# Side-chain swaps in a nanobody against an acyl carrier protein

The surface this nanobody (VHH) covers on an acyl carrier protein from Actinomycetes is largely helical, with aliphatic side chains lying beside acidic ones. All structures and effects on binding described here are computed, not measured.

Target sequence: MTTTTVLDELRSMLVQVLDQYGLDDVEITRETSFHDDLGLESIDLVTLGSLLVEHYGEHVNLAAFLAELDIDRVIALTVGDLVDFVIARVA

Starting nanobody: QLQLVESGGGLVQAGGSLRLSCTASGSTLQMGWFRQGPGKEREFVASISWDDGKTYYVDSVKGRFTISRDNAKNTLYLQMNSLKSEDTAVYYCAALELSPYYFGIHWGKGTRVTVSS

This is the structural model for those sequences.
């Protein structure tokens, strides 16, 4: 798994999640912030978590990842942080 | 679900003190205080970890503000001493909610702090 491949795959998953909010045309890069750039104050862990498990396997546990972060780091979370999390679990 | 009720804001002279409170109605993992000054982006102020009690502060408030938590009451406090005009802001309580079905950042409605010079 390359960093570029994981970013492309996560972008596709995020477009699916963002479509329900009418935000599926927003540019997504490693630097994109979930809170500040995408306006996401909540994430449906059933939807995104299911997409991650379906694609990468049960070792990619989004809820466990988020539970380890302090609130200021969660609010500052970027797409690149999620990419790195996935790579660490699938490598 | 999780509800956050803030109190303690008001008008205070520079050099004065205020204590903010935030009571959560449900289980939380992390809680913290953020603030938004006039014409500014919302910024982190302080946080406290649910499980180990570690505290974090933005540099501009270190030594003046103290975050604490009463786990029995599920209440977060921010003691603000030696207040300055630049501390004028709406202060927001924030909490993380994590369940098998939902991850969310919950925000209180905010409590206004005005520091007159």
């Amino acid at each position: 798994m390359t960093t570029t491949t994981v970013l492309d795959e996560l972008r596709s998953m995020l477009v699916q999640v963002l479509d329900q909010y009418g935000l599926d045309d927003v540019e997504i890069t490693r630097e994109t912030s979930f809170h500040d750039d995408l306006g996401l104050e909540s994430i449906d862990l059933v939807t995104l978590g299911s997409l991650l498990v379906e694609h990468y396997g049960e070792h990619v546990n989004l809820a466990a990842f988020l539970a380890e972060l302090d609130i200021d780091r969660v609010i500052a979370l970027t797409v690149g942080d999620l990419v790195d999390f996935v790579i660490a679990r699938v490598a | 679900q999780l509800q956050l009720v803030e109190s303690g804001g008001g008008l205070v002279q520079a050099g004065g003190s205020l204590r903010l409170s935030c009571t959560a109605s449900g289980s939380t993992l992390q809680m913290g205080w953020f603030r938004q000054g006039p014409g500014k982006e919302r910024e982190f102020v302080a946080s406290i970890s649910w499980d180990d009690g570690k505290t974090y502060y933005v540099d501009s408030v270190k030594g003046r503000f103290t975050i604490s938590r009463d786990n029995a009451k599920n209440t977060l406090y921010l003691q603000m001493n030696s207040l300055k005009s630049e501390d004028t802001a709406v202060y927001y309580c924030a909490a993380l909610e994590l369940s098998p079905y939902y991850f969310g950042i919950h925000w209180g409605k905010g409590t206004r702090v005005t520091v007159s010079s």

Numbering runs sequentially along each chain, without an antibody scheme. Initially, binder Phe34, Leu96, Ile105 and Trp107 cover target Val74 and Ile75, while binder Phe44 and Tyr56 meet target Asp72 and Asp70, respectively. Each step alters the working design, the best nanobody so far.

## 1. S99I+Y101L

Binder Ser99 has no steady partner, and Tyr101 grazes target Val46. The pair is predicted to be affinity-reducing. The variant cannot be placed reliably, so contacts offer no explanation, and it is dropped.

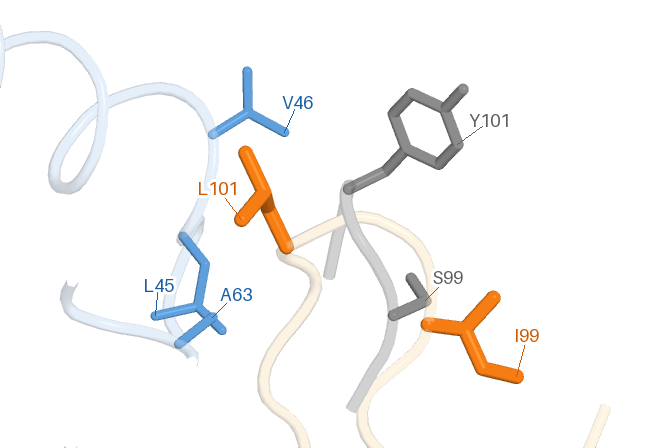
S99I+Y101L near target Leu45, Val46 and Ala63, with old side chains gray, new ones orange and target residues blue. Dashes in these pictures mark polar contacts in a single prediction; the description keeps to bonds found in a majority of the models.

## 2. L96A+Y101F

Binder Leu96 rests on target Val74, and binder Tyr101 skims target Val46. These swaps make predicted binding weaker and are discarded. No dependable pose emerges, though alanine may leave a hydrophobic gap.

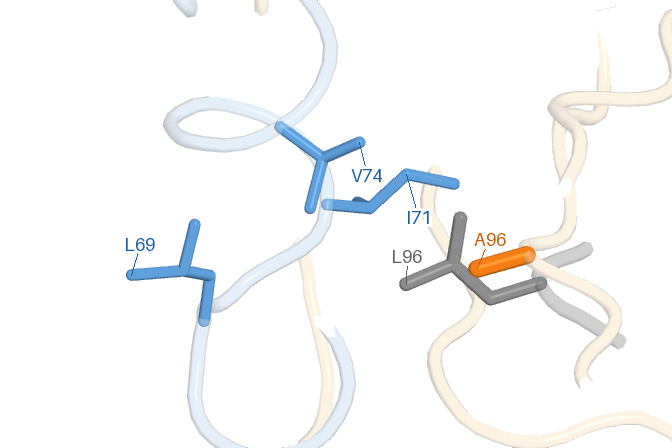
L96A beside target Leu69, Ile71 and Val74.

## 3. S47Y

Binder Ser47 lightly touches target Ile71 and Asp72. S47Y weakens modelled binding, so serine stays. The variant's placement is uncertain, but a ring may be too bulky here.

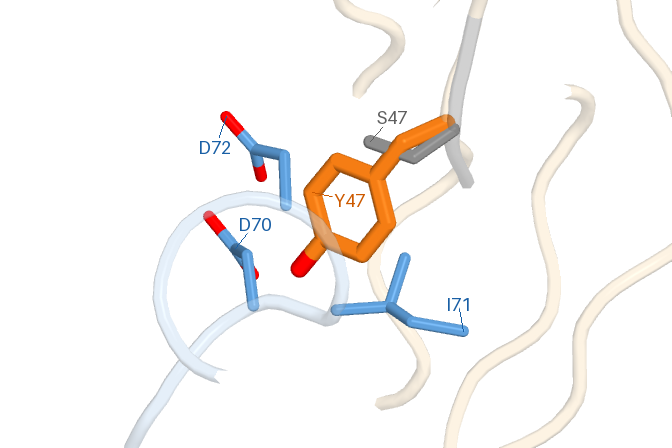
S47Y, overlaid on the earlier pose, with target Asp70, Ile71 and Asp72.

## 4. K54R+Y56K

Binder Lys54 lacks a stable contact, while Tyr56 lies against target Asp70. Computed binding after these swaps is stronger, and both are kept. Binder Arg54 brushes target Asp70, and binder Lys56 forms a salt bridge with target Asp72. Charge complementarity plausibly helps, although neither swap is isolated.

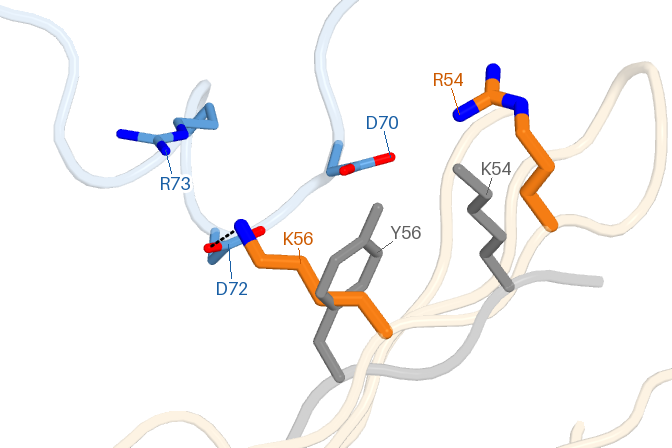
K54R+Y56K with target Asp70, Asp72 and Arg73.

## 5. G32V+K56R

Binder Gly32 just reaches target Ile71, and binder Lys56 pairs with target Asp72. The combination is predicted to be strongly affinity-reducing and is rejected. No reliable pose results. Since arginine preserves the charge, crowding by valine is a reasonable but unproven suspect.

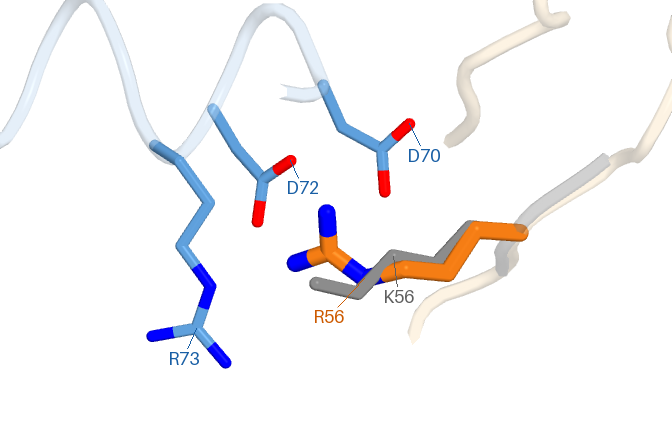
K56R, overlaid on the earlier pose, with target Asp70, Asp72 and Arg73.

## 6. K56E

Binder Lys56, bridged to target Asp72, now changes alone. K56E makes computed binding weaker, so lysine remains. Although binder Gln30 gains contact with target Asp70, the bridge disappears and the glutamate sits near that same aspartate, suggesting repulsion between like charges.

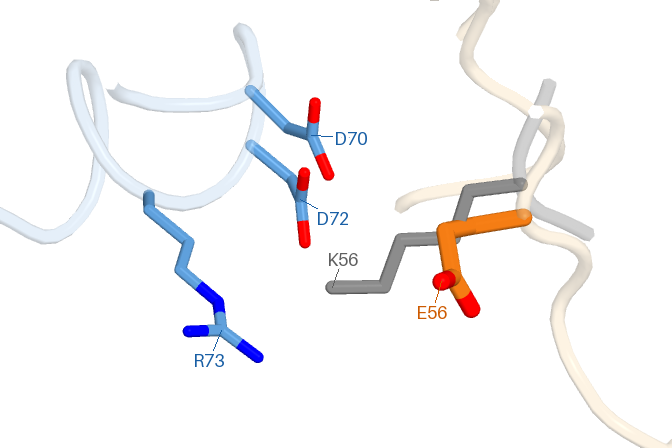
K56E facing target Asp70, Asp72 and Arg73.

## 7. S49N+F103I

Binder Ser49 hydrogen-bonds to target Asp70, and binder Phe103 covers target Leu45, Val46 and Ala63. The pair improves predicted binding and is carried forward. Binder Asn49 loses the hydrogen bond, Ile103 retains target Leu45 and Val46, and binder Leu98 gains target Leu66. The smaller isoleucine may let the loop settle, but credit cannot be divided.

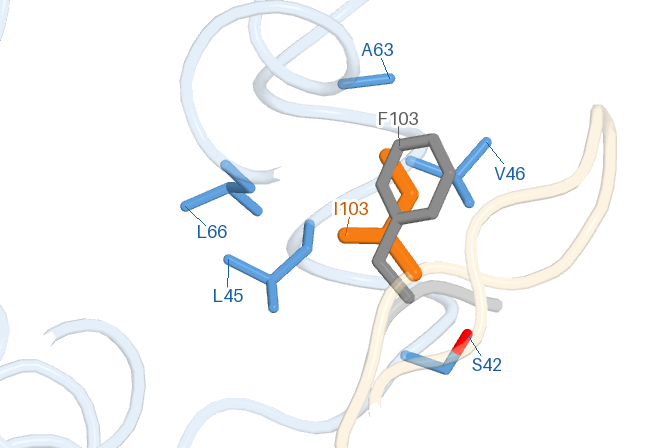
F103I among target Leu45, Val46, Ala63 and Leu66.

## 8. I103L+I105T

Binder Ile103 contacts target Leu45 and Val46, while binder Ile105 contacts target Ile71, Val74 and Ile75. Modelled binding afterward is about the same, and both isoleucines stay. Binder Leu103 adds target Ser42, Leu62 and Ala63, whereas binder Thr105 loses target Val74. Gains and losses may cancel.

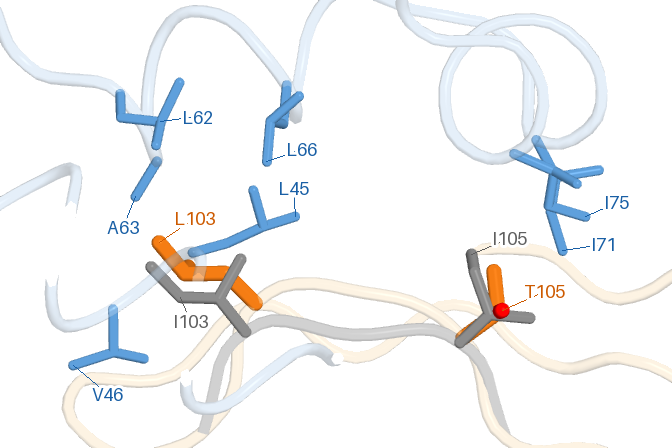
I103L+I105T with target Leu45, Val46, Ile71 and Ile75.

## 9. Q30Y+L98V

Binder Gln30 hydrogen-bonds to the target backbone at Ala67 and Leu69, and binder Leu98 covers target Ala63, Leu66 and Ala67. The pair is computed to be strongly affinity-reducing and is dropped. Of those target partners, binder Tyr30 keeps only Leu69 and binder Val98 only Ala63. Reduced coverage of this helix may be responsible.

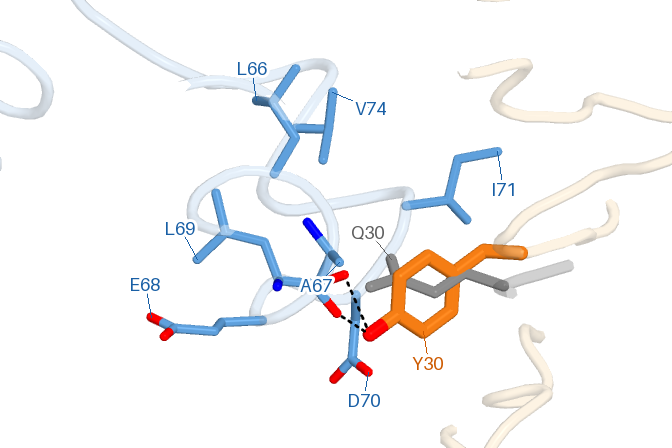
Q30Y beside target Ala67, Leu69 and Asp70.

## 10. M31W+L98F

Binder Met31 grazes target Ile71, and binder Leu98 spans target Ala63, Leu66 and Ala67. These swaps make predicted binding much weaker, and neither is kept. Binder Trp31 remains marginal, while Phe98 holds only target Ala63. Either poor ring fit or tryptophan disturbing the nanobody's own packing could contribute.

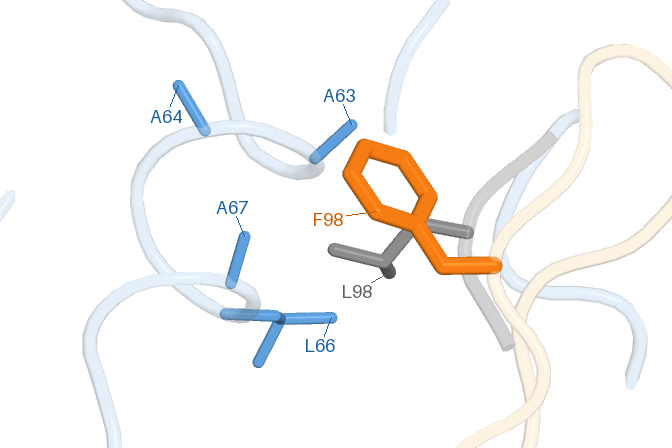
L98F against target Ala63, Leu66 and Ala67.

## 11. G32H+I105P

Binder Gly32 skims target Ile71, and binder Ile105 sits on target Ile71, Val74 and Ile75. The pair greatly weakens modelled binding and is discarded. Its pose is unresolved. Histidine may crowd the space glycine leaves, and proline may distort the backbone.

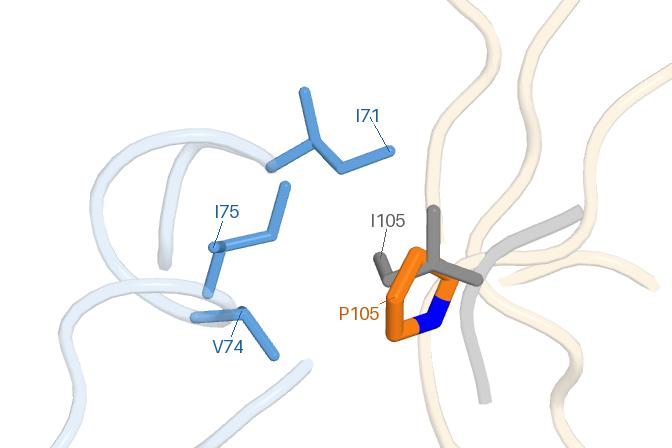
I105P near target Ile71, Val74 and Ile75.

## 12. Q30S

Binder Gln30 bonds to the target backbone at Ala67 and Leu69. Predicted binding after Q30S is about the same, and glutamine stays. Serine only brushes target Leu69, Asp70 and Ile71, so those hydrogen bonds seem to add little, perhaps because water can replace them.

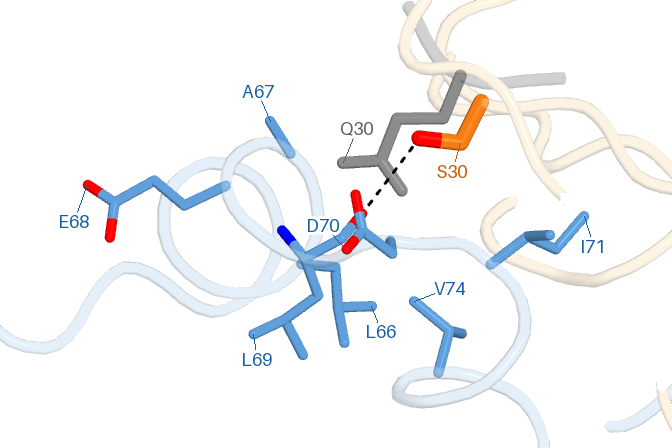
Q30S with target Ala67, Leu69, Asp70 and Ile71.

## 13. R54N+K56H

Binder Arg54 and Lys56 form salt bridges with target Asp70 and Asp72, respectively. The pair is predicted to be roughly affinity-neutral, leaving the working design unchanged. Neither new residue contacts the target steadily. The bridges thus appear dispensable, which tempers the charge explanation in step 4.

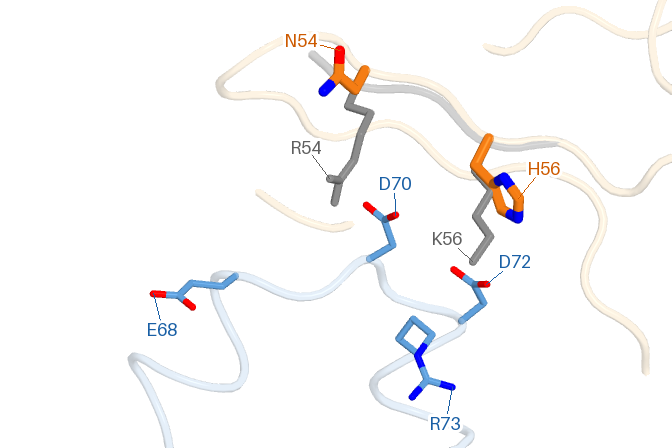
R54N+K56H near target Glu68, Asp70 and Asp72.

## 14. L98W

Binder Leu98 lies across target Ala63, Leu66 and Ala67. L98W makes computed binding stronger and is adopted. Tryptophan contacts target Leu45, Ala63 and Ala67, while binder Tyr101 gains a backbone hydrogen bond with target Leu45 and packing against target Val46. The broad indole probably links two nonpolar patches that the smaller residues tried here do not span.

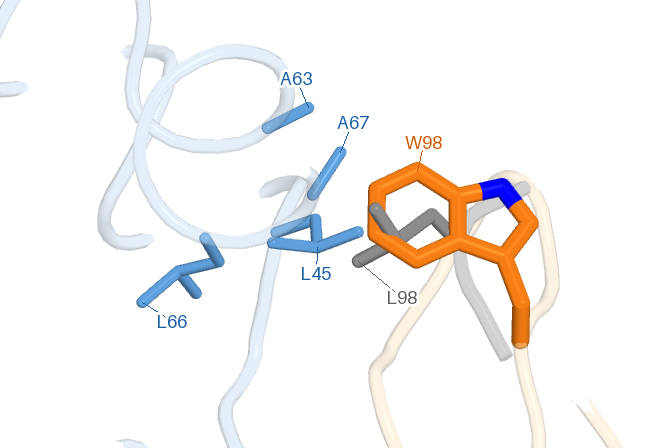
L98W among target Leu45, Ala63, Leu66 and Ala67.

## 15. K56L+A94L

Binder Lys56 now bridges target Asp70 and Asp72, and binder Ala94 just reaches target Ile71 and Ile75. The pair sharply weakens predicted binding and is rejected. Binder Leu94 presses on both isoleucines, but the salt bridges vanish, as do backbone bonds to target Ile43 and Leu45. Since step 13 tolerates losing the bridges, added bulk or a nonpolar group beside the acids may matter more.

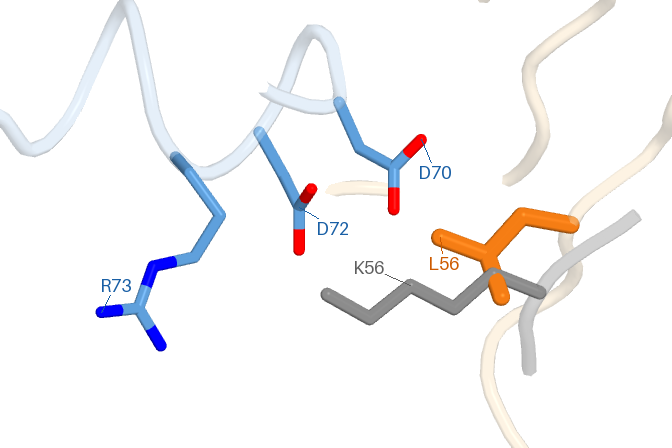
K56L facing target Asp70, Asp72 and Arg73.

## 16. Y101H+Y102Q

Binder Tyr101 engages target Leu45 and Val46, and binder Tyr102 rests on target Ser42. Modelled binding after these swaps is weaker, so both tyrosines stay. Binder His101 adds a hydrogen bond to target Asp44, but binder Gln102 makes only glancing contacts. Lost backbone bonds to target Glu41 and Ile43 may outweigh the gain.

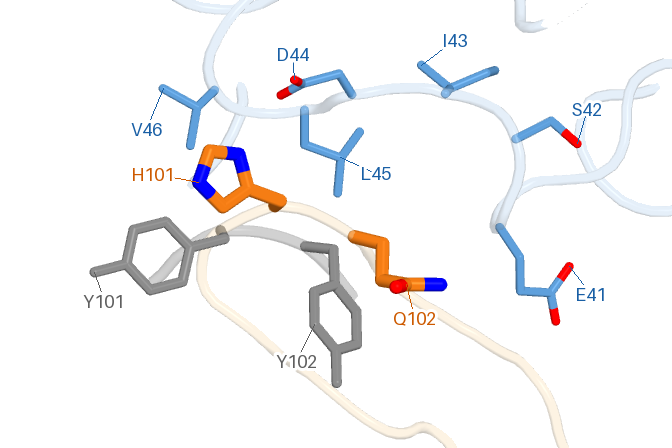
Y101H+Y102Q along target Glu41 through Val46.

## 17. S47K+Y102F

Binder Ser47 grazes target Ile71, and binder Tyr102 leans on target Ser42. The pair is computed to be strongly affinity-reducing and is dropped. No trustworthy pose is found. Crowding at binder position 47 would agree with step 3, although the lost tyrosine hydroxyl may also count.

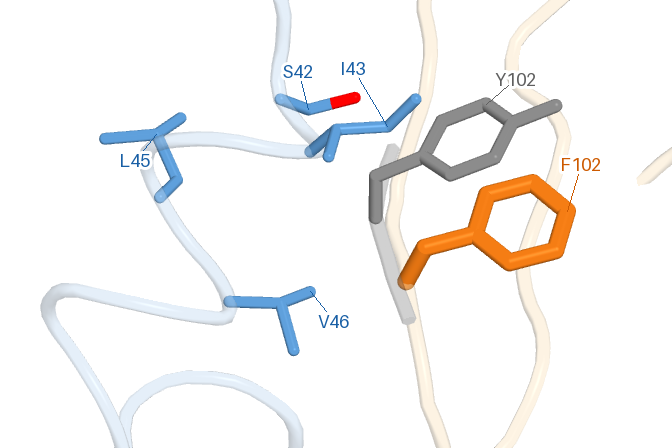
Y102F near target Ser42, Ile43, Leu45 and Val46.

## 18. A94G+A95L

Binder Ala94 and Ala95 both brush target Ile71, the former also reaching target Ile75. These swaps make predicted binding much weaker, and the alanines remain. Both replacements scarcely meet the target, and binder Tyr101 loses its backbone bond to target Leu45. Changing the loop's base may shift its tip.

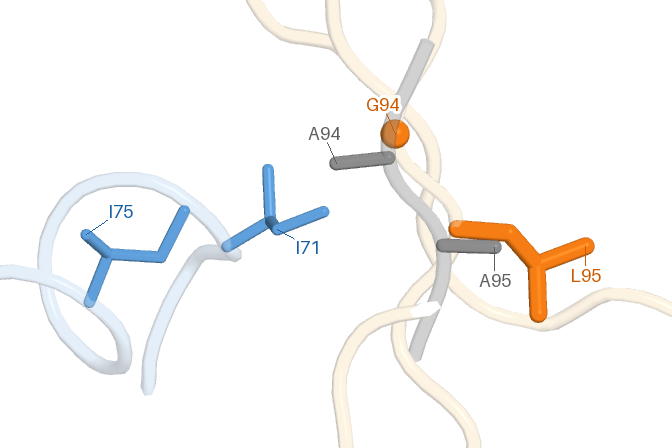
A94G+A95L beside target Ile71 and Ile75.

## 19. L29D+S99T

Binder Leu29 has no steady partner in the working design, and Ser99 skims target Leu45. The pair improves computed binding and is kept. Both new residues stay peripheral, so their contacts do not explain the result, although binder Trp98 gains target Leu66.

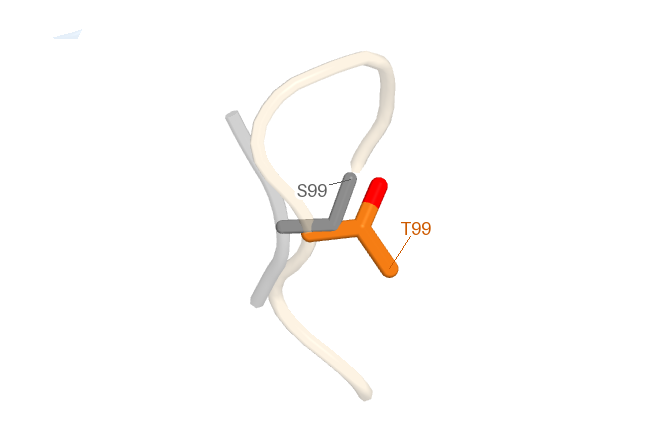
S99T, with no target residue close enough to draw.

## The final design

The best design overall carries L29D+S49N+K54R+Y56K+L98W+S99T+F103I. It is predicted to bind far better than the start, and its interface is modelled with confidence.

Final nanobody: QLQLVESGGGLVQAGGSLRLSCTASGSTDQMGWFRQGPGKEREFVASINWDDGRTKYVDSVKGRFTISRDNAKNTLYLQMNSLKSEDTAVYYCAALEWTPYYIGIHWGKGTRVTVSS

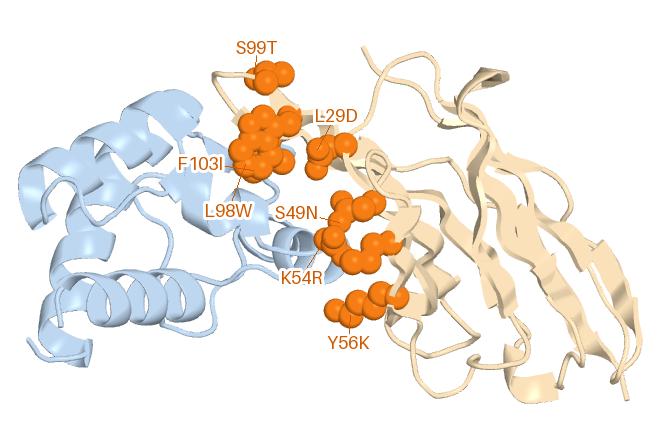
The final complex, with the target pale blue, the binder pale orange and side chains that differ from the start as orange spheres.

## What this target wants from a binder

The predictions favor broad hydrophobic coverage. Binder Phe34, Leu96, Ile105 and Trp107 cover target Ile71, Val74 and Ile75, while binder Trp98 and Ile103 link target Leu45 to the helix around Leu66. Tryptophan at binder position 98 is the only gain isolated by a single swap. Binder Tyr101, Ile103 and Ile105 pair their backbones with target Leu45, Ile43 and Glu41, and binder Tyr102 covers target Ser42.

Near target Asp70 and Asp72, the predictions favor lysine over glutamate at binder position 56, though the salt bridges appear optional. Binder position 30 accepts glutamine or serine. The models disfavor bulk at binder position 47 and, judging only from paired swaps, larger residues at 31, 32, 94 and 95, alanine at 96 and proline at 105.